# Fitting a helical minibinder to HID1 domain containing b

The site on HID1 domain containing b poses a mixed chemical problem. Its helices expose aliphatic and aromatic side chains, interspersed with polar and charged ones. A binder must cover the greasy surface without crowding it or burying polar groups that have no partner. The structures and outcomes described here come from a structural model: they are plausible predictions, unverified by experiment.

Target sequence: MGSSDSKLNFRKAVIQLTTKTQPVEATEDVFWDQFWADTTITVQDVFALVPAAEIRAVREESPSNLATLCYKAVEKLVQGAESGCPTEREKQVVLNCTHILTRILPYIFEDQDWRGFFWSTVPGAGHAGVSGDGAWSENYV

Starting binder: MSDKDLLKILKLIAKALVLLFKQYNKDNEEKQKEIDKIYKKFEKSDNIEEKFAYLEEMLEKVDENQ

The two are predicted to dock like this:
Amino acid sequence: MGSSDSKLNFRKAVIQLTTKTQPVEATEDVFWDQFWADTTITVQDVFALVPAAEIRAVREESPSNLATLCYKAVEKLVQGAESGCPTEREKQVVLNCTHILTRILPYIFEDQDWRGFFWSTVPGAGHAGVSGDGAWSENYV
Amino acid sequence: MSDKDLLKILKLIAKALVLLFKQYNKDNEEKQKEIDKIYKKFEKSDNIEEKFAYLEEMLEKVDENQ
Repeated sequence: MGSSDSKLNFRKAVIQLTTKTQPVEATEDVFWDQFWADTTITVQDVFALVPAAEIRAVREESPSNLATLCYKAVEKLVQGAESGCPTEREKQVVLNCTHILTRILPYIFEDQDWRGFFWSTVPGAGHAGVSGDGAWSENYV
Repeated sequence: MSDKDLLKILKLIAKALVLLFKQYNKDNEEKQKEIDKIYKKFEKSDNIEEKFAYLEEMLEKVDENQ
């Protein structure tokens, strides 16, 4: 139950993602929630537990799974914005998703060919879900 | 795709971090101003690498409350 167990569970989820040979459907919440639902890790821990080489490997070997990870993480951020994160669990999920996105997005952004593939593979998600500038209210300054 | 969609995701992340930090520090106006200053630097930056650096700075601030 401690933070050490959270790091091991998070690292196992990363390993599962890097070894998947088939797309995992976005509705497989048991699989995807491993990345954020029960994790208490720092940004420093995420950088250690999600190596750049493994992110690039997922991008090359299983690009749809990387796209789904990003989509699901963004979905959690939008849901948190809508709820206002009233519970510690919701706060932790949102924080974990910010760690994950901040870690992986640079490697998606660095590859021009992958950027085009990413948006074509996640139809509407990048335009509908993430275009919600009002999700966290412009008044929230 | 566009870089616009990426920028929207980065802004969503930054706003989430401001929300969380202010919730963890709701009785501390100095800390709330501190995170607002970092957010303003994030918004004003024209450089994607700088935006990621400011996001990491905000993440570190939120993590200090863990």

This 66-residue minibinder meets the target mainly through helices 1 and 3. Every substitution is in the binder, and each variant is compared with the parent, the best design so far.

## 1. M1E+E56Q+E60N

Predicted affinity is essentially unchanged. In the binder's opening loop, glutamate gives up the contact M1 makes with target W119. On helix 3, positions 56 and 60 only graze the target to begin with. Binder L59 also loses target T98, so these losses appear tolerable.

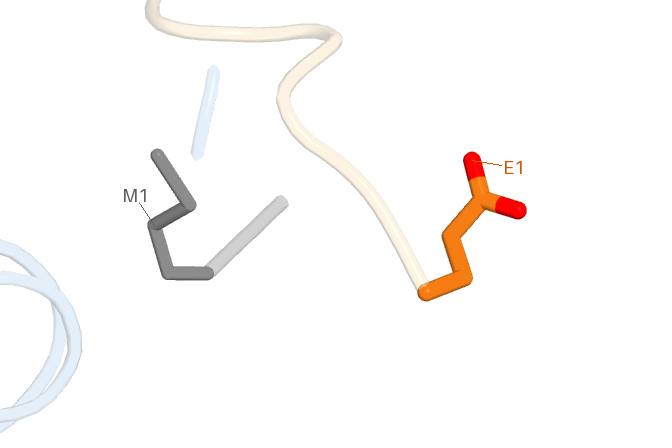
M1E, with the old binder overlaid on the new pose and no target residue near enough to draw; close-ups show old side chains gray, new ones orange and target residues blue. These views use one predicted model apiece and draw its polar contacts as dashes; the text counts only contacts that most of the models share.

## 2. K22F+Y24Q

This variant finishes level with the parent in the prediction. Position 22 on helix 1 has no lasting target contact as lysine or phenylalanine. Q24 drops the tyrosine's contact with target K91, which therefore seems dispensable.

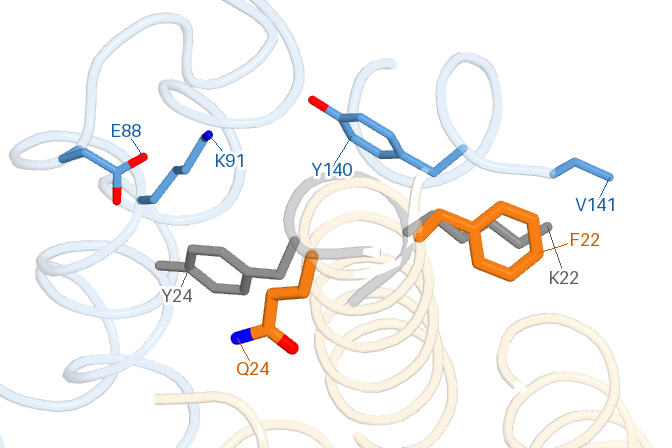
Y24Q and K22F with target E88, K91, Y140 and V141.

## 3. K8R+L12Y+Q66E

Predicted affinity falls sharply. In the parent, K8 makes no stable contact, L12 rests on target L77, and terminal Q66 lies against target L95. The model cannot place the variant reliably, so contacts cannot tell us which substitution is responsible.

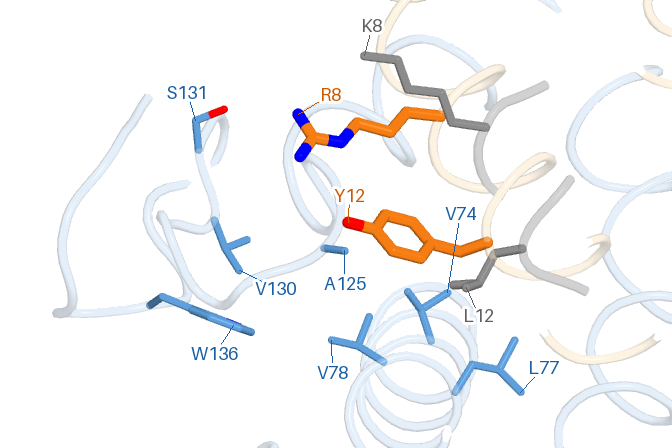
L12Y and K8R with target V74, L77, V78 and W136.

## 4. I13N+L17Y

The modelled interface deteriorates. On helix 1, I13 covers target T98 and L101, and L17 also meets T98. N13 loses L101 but hydrogen-bonds to target T102, while Y17 bonds to target H99, T102 and the T98 backbone. The binder repositions. The new bonds may not repay the cost of stripping water from polar groups.

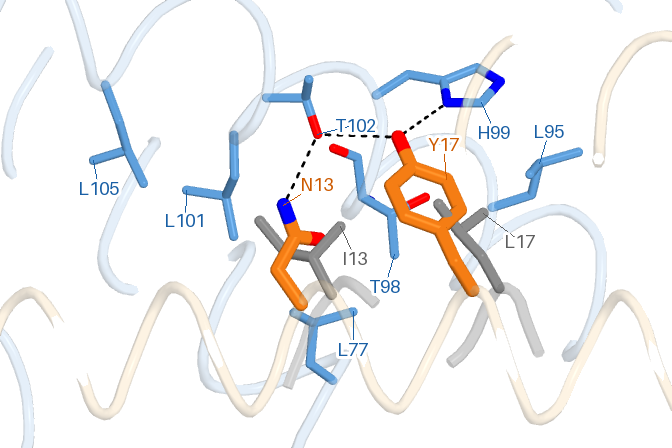
I13N and L17Y with target T98, H99, L101 and T102.

## 5. I13L+L17Q

The pair comes out behind in the prediction. L13 retains the isoleucine's contacts and adds target L77 and T102. Q17 stays on target T98 and hydrogen-bonds to T102, but binder V62 loses target L95. Again, an added hydrogen bond is no guarantee of a gain.

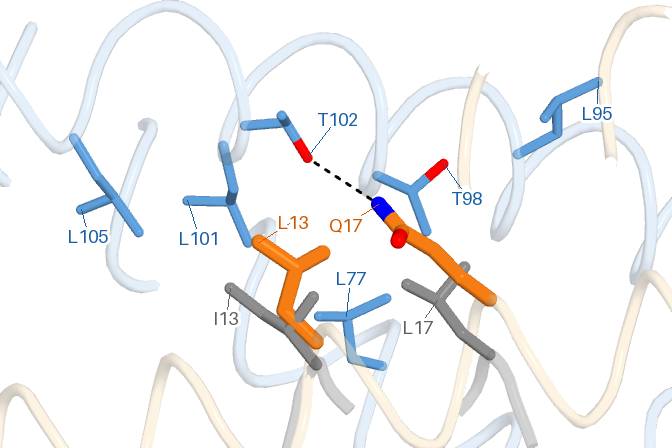
I13L and L17Q with target L77, T98, L101 and T102.

## 6. M1F+L20G+I48L

Predicted affinity drops steeply, and no dependable binding geometry emerges. The parent's M1 and I48 touch target W119 and F109, respectively, while L20 nestles among target K91, V94 and L95. Glycine removes that side chain and tends to destabilize helices, making L20G a plausible but unproven culprit.

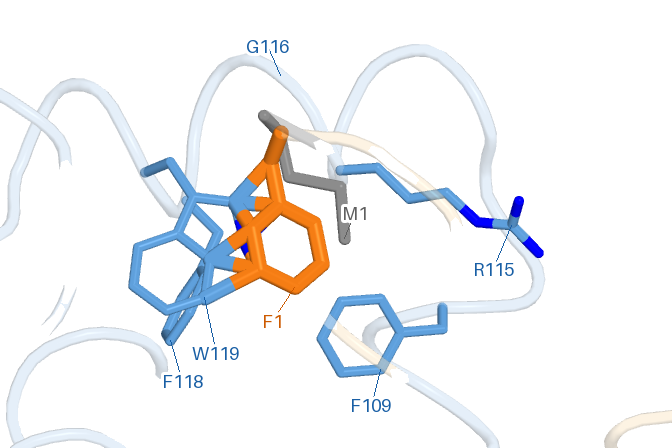
M1F with target F109, R115, F118 and W119.

## 7. Y24N+F52Y

The variant trails the parent in the prediction. N24 only brushes target K91. On helix 3, F52 lies over target L105 and P106, whereas tyrosine exchanges L105 for T102. Since variant 2 tolerates losing the Y24 contact, suspicion falls on a hydroxyl introduced beside this nonpolar patch.

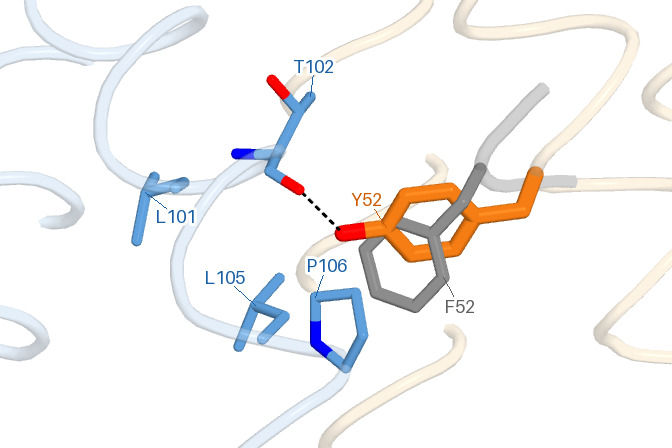
F52Y with target L101, T102, L105 and P106.

## 8. I9M+L10V

Predicted affinity falls. On helix 1, M9 keeps the isoleucine's contact with target V74 and reaches W119. V10 engages target L105 and F109, where leucine only skims L105. Binder L59 loses target T98, but it does so harmlessly in variant 1, leaving the decline unexplained.

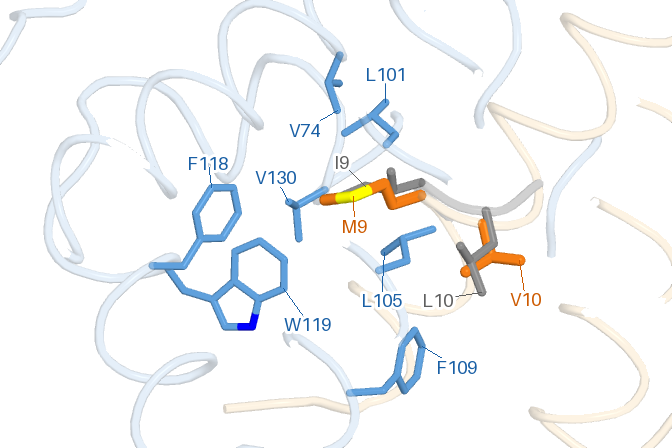
I9M and L10V with target V74, L105, F109 and W119.

## 9. K8G+L55M

The modelled interface deteriorates. G8 only grazes target W136, while M55 on helix 3 firms up the leucine's faint contact with target T102. Binder L12 also gains target Y140. Glycine's flexibility within helix 1 may outweigh these additions.

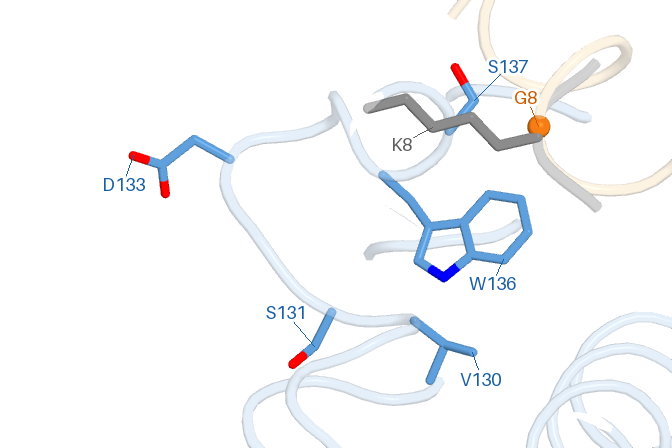
K8G with target V130, S131, D133 and W136.

## 10. L12Y+I13T

This combination comes out behind in the prediction. Y12 extends beyond target L77 to V78 and W136, but the smaller, polar T13 keeps only target T98 and releases L101. Uncovering that leucine may be costly, although the tyrosine could also contribute.

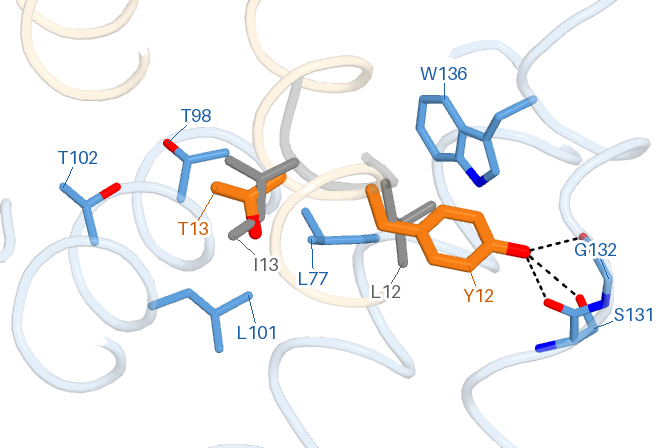
L12Y and I13T with target L77, T98, L101 and W136.

## 11. L17R+L55F

Predicted affinity declines. R17 adds target L95 to the leucine's T98 contact, while F55 still only skims target T102. The binder shifts, separating its L12 from target L77 and its F52 from target P106. The bulkier side chains may disturb the fit of both helices.

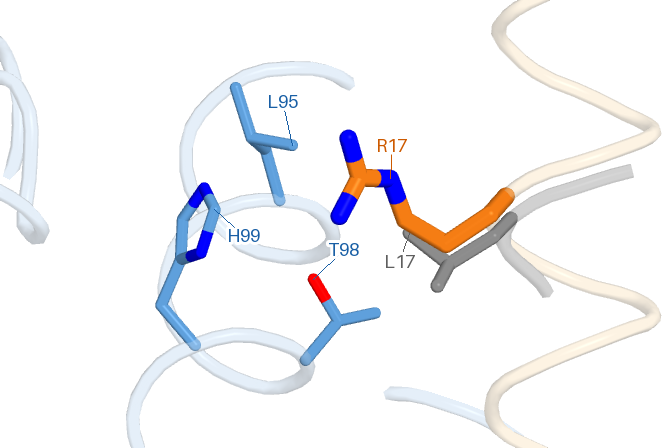
L17R with target L95, T98 and H99.

## 12. S2D+L20M+E60Q

The modelled interface deteriorates severely. Positions 2 and 60 remain marginal, but M20 keeps only target V94 and L95. Target K91 loses contact with binder positions 20, 23 and 24, and binder Q23 loses its hydrogen bond to the target G84 backbone. Branched leucine may seat this end of helix 1 better than flexible methionine.

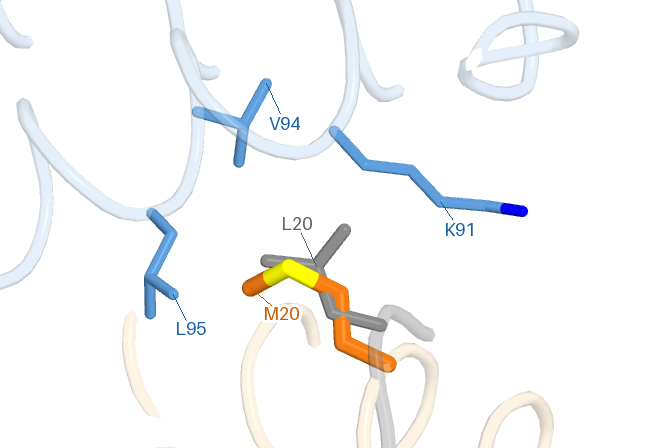
L20M with target K91, V94 and L95.

## 13. D5M+E56Y

Predicted affinity rises. Early in helix 1, M5 gives up the aspartate's hydrogen bond to target H127, keeps W119 and adds V130 and S131. On helix 3, Y56 settles against target V43 and F47, where glutamate only brushes F47 and T102. Binder E60 gains a hydrogen bond to target Q44.

Replacing carboxylates with larger, more hydrophobic groups probably suits these surfaces, though their contributions cannot be separated. Both substitutions carry forward into the new parent.

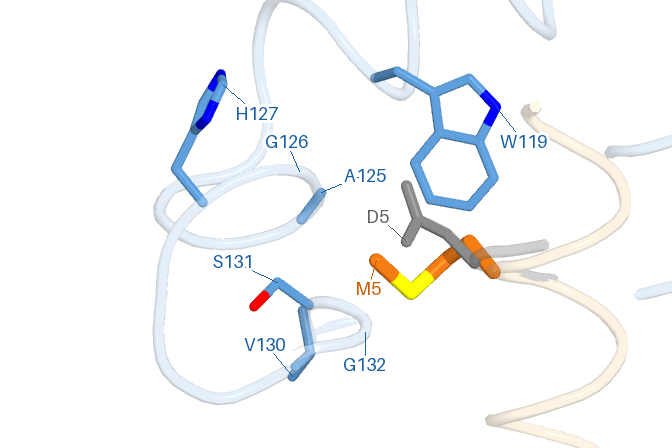
D5M with target W119, H127, V130 and S131.

## 14. L12F+L19F+D63E

Predicted affinity holds about steady. F12 adds target V78 and V130, and F19 spreads from target G84 to C85, W136 and N139. However, E63 on helix 3 loses the aspartate's hydrogen bond to target H99. As the binder moves, its I9 leaves target V74 and its Q23 releases the target G84 backbone. Gains and losses seem to cancel.

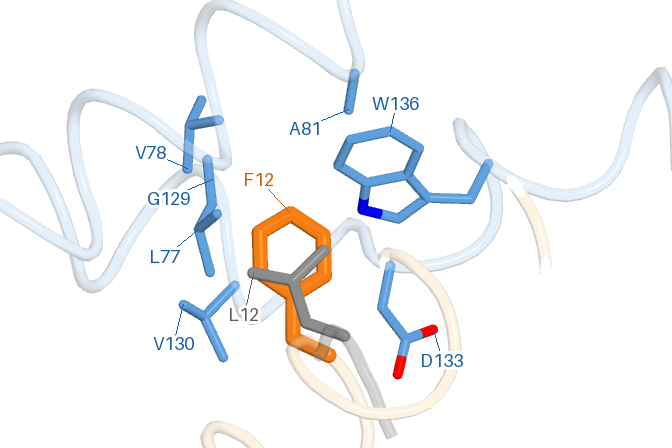
L12F with target L77, V78, V130 and W136.

## 15. D3L+K8R+E64A

This variant comes out ahead in the prediction. At the start of helix 1, L3 trades a salt bridge with target R115 for nonpolar contact with F109. R8 loses the lysine's hydrogen bond to the target G132 backbone, and position 64 stays off the interface. The binder resettles, bringing its M1 onto target L105 and I108 while its M5 leaves target W119.

Better hydrophobic coverage may outweigh an exposed salt bridge, but no substitution is tested alone. All three join the parent.

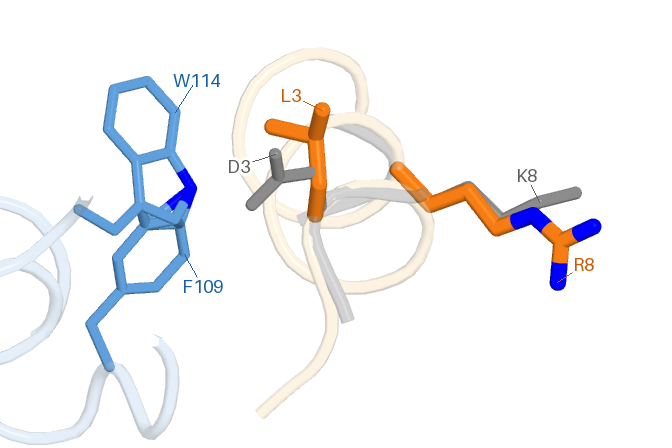
D3L and K8R with target F109 and W114, with the old binder overlaid on the new pose.

## 16. L20M+F52Y

Predicted affinity falls a long way. M20 loses target C85, and Y52 abandons target L105 and F118, keeping P106 and adding T102. The binder shifts and forms new hydrogen bonds elsewhere, to no avail. Both substitutions also appear in earlier declines, suggesting that these patches prefer leucine and phenylalanine.

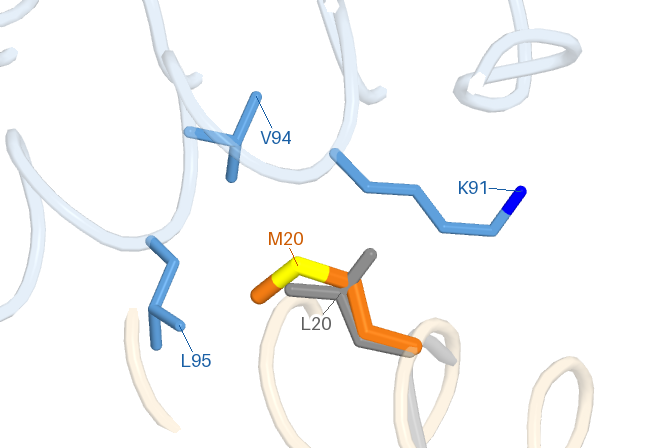
L20M with target K91, V94 and L95, with the old binder overlaid on the new pose.

## 17. L17M+L20Q+E49Y

The modelled interface deteriorates. M17 adds target L95, but Y49 on helix 3 loses the glutamate's contact with target F117. Q20 hydrogen-bonds to the target K91 backbone while surrendering C85, V94 and L95, and binder Q23 loses its bond to target G84. An amide seems a poor replacement for leucine's nonpolar fit.

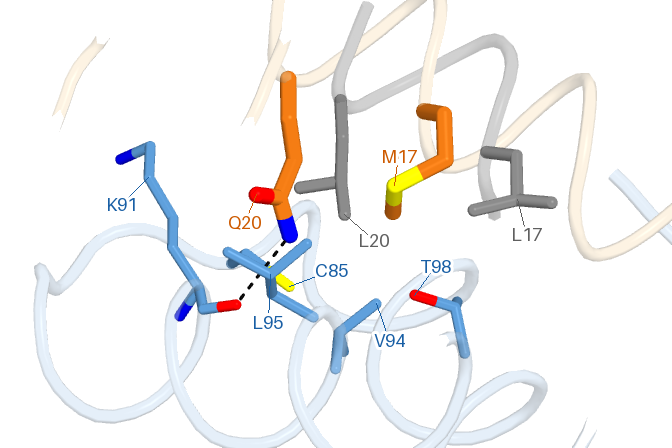
L20Q and L17M with target C85, K91, V94, L95 and T98.

## 18. L3F+L20N+D63F

The variant ends far behind in the prediction, with no trustworthy placement. The parent's L3 touches target F109, and its D63 hydrogen-bonds to target H99 and the V43 backbone. Phenylalanine's side chain cannot make those bonds, and asparagine makes position 20 shorter and polar. Either change could contribute.

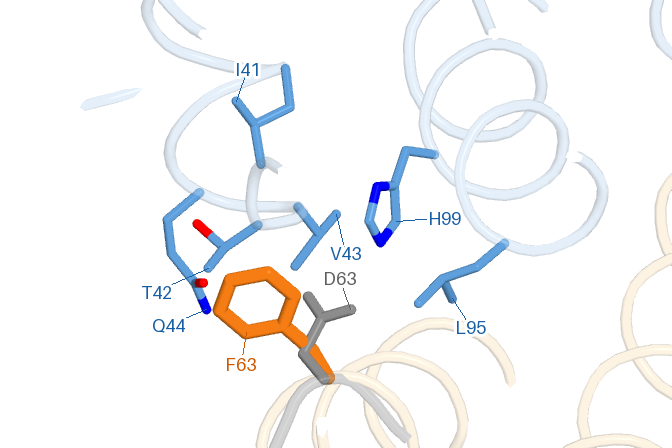
D63F with target T42, V43, Q44 and H99, with the variant overlaid on the earlier design's pose.

## What this target wants from a binder

Variant 15 is the best design overall, carrying D3L+D5M+K8R+E56Y+E64A. It comes out ahead of the start in the prediction, with a confidently modelled interface.

Final binder: MSLKMLLRILKLIAKALVLLFKQYNKDNEEKQKEIDKIYKKFEKSDNIEEKFAYLYEMLEKVDANQ

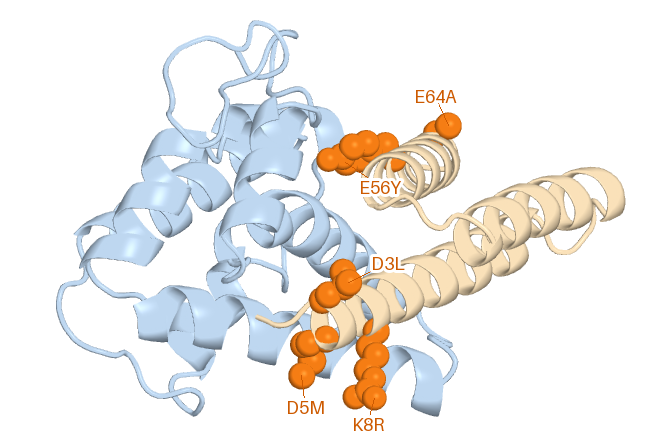
The final complex, with the target pale blue, the binder pale orange and side chains that differ from the start as orange spheres.

The predictions favor an aliphatic face on helix 1: binder L6 and I9 against target L105, I13 and L17 around target T98, and especially L20 among target C85, K91, V94 and L95. Every variant replacing I13, L17 or L20 fares worse, though always with other substitutions present.

On helix 3, they favor phenylalanine at 52 over target L105, P106 and F118, with L59 covering target V43, T98 and T102. Polar contacts persist at the margins, from binder Q23 to the target G84 backbone and from binder D63 to target H99 and the V43 backbone.

Both predicted gains include replacing acidic residues near hydrophobic surface, giving leucine at 3, methionine at 5 and tyrosine at 56. The predictions argue against glycine within helix 1, a hydroxyl at 52, and polar side chains at 13, 17 or 20, even when these offer new hydrogen bonds.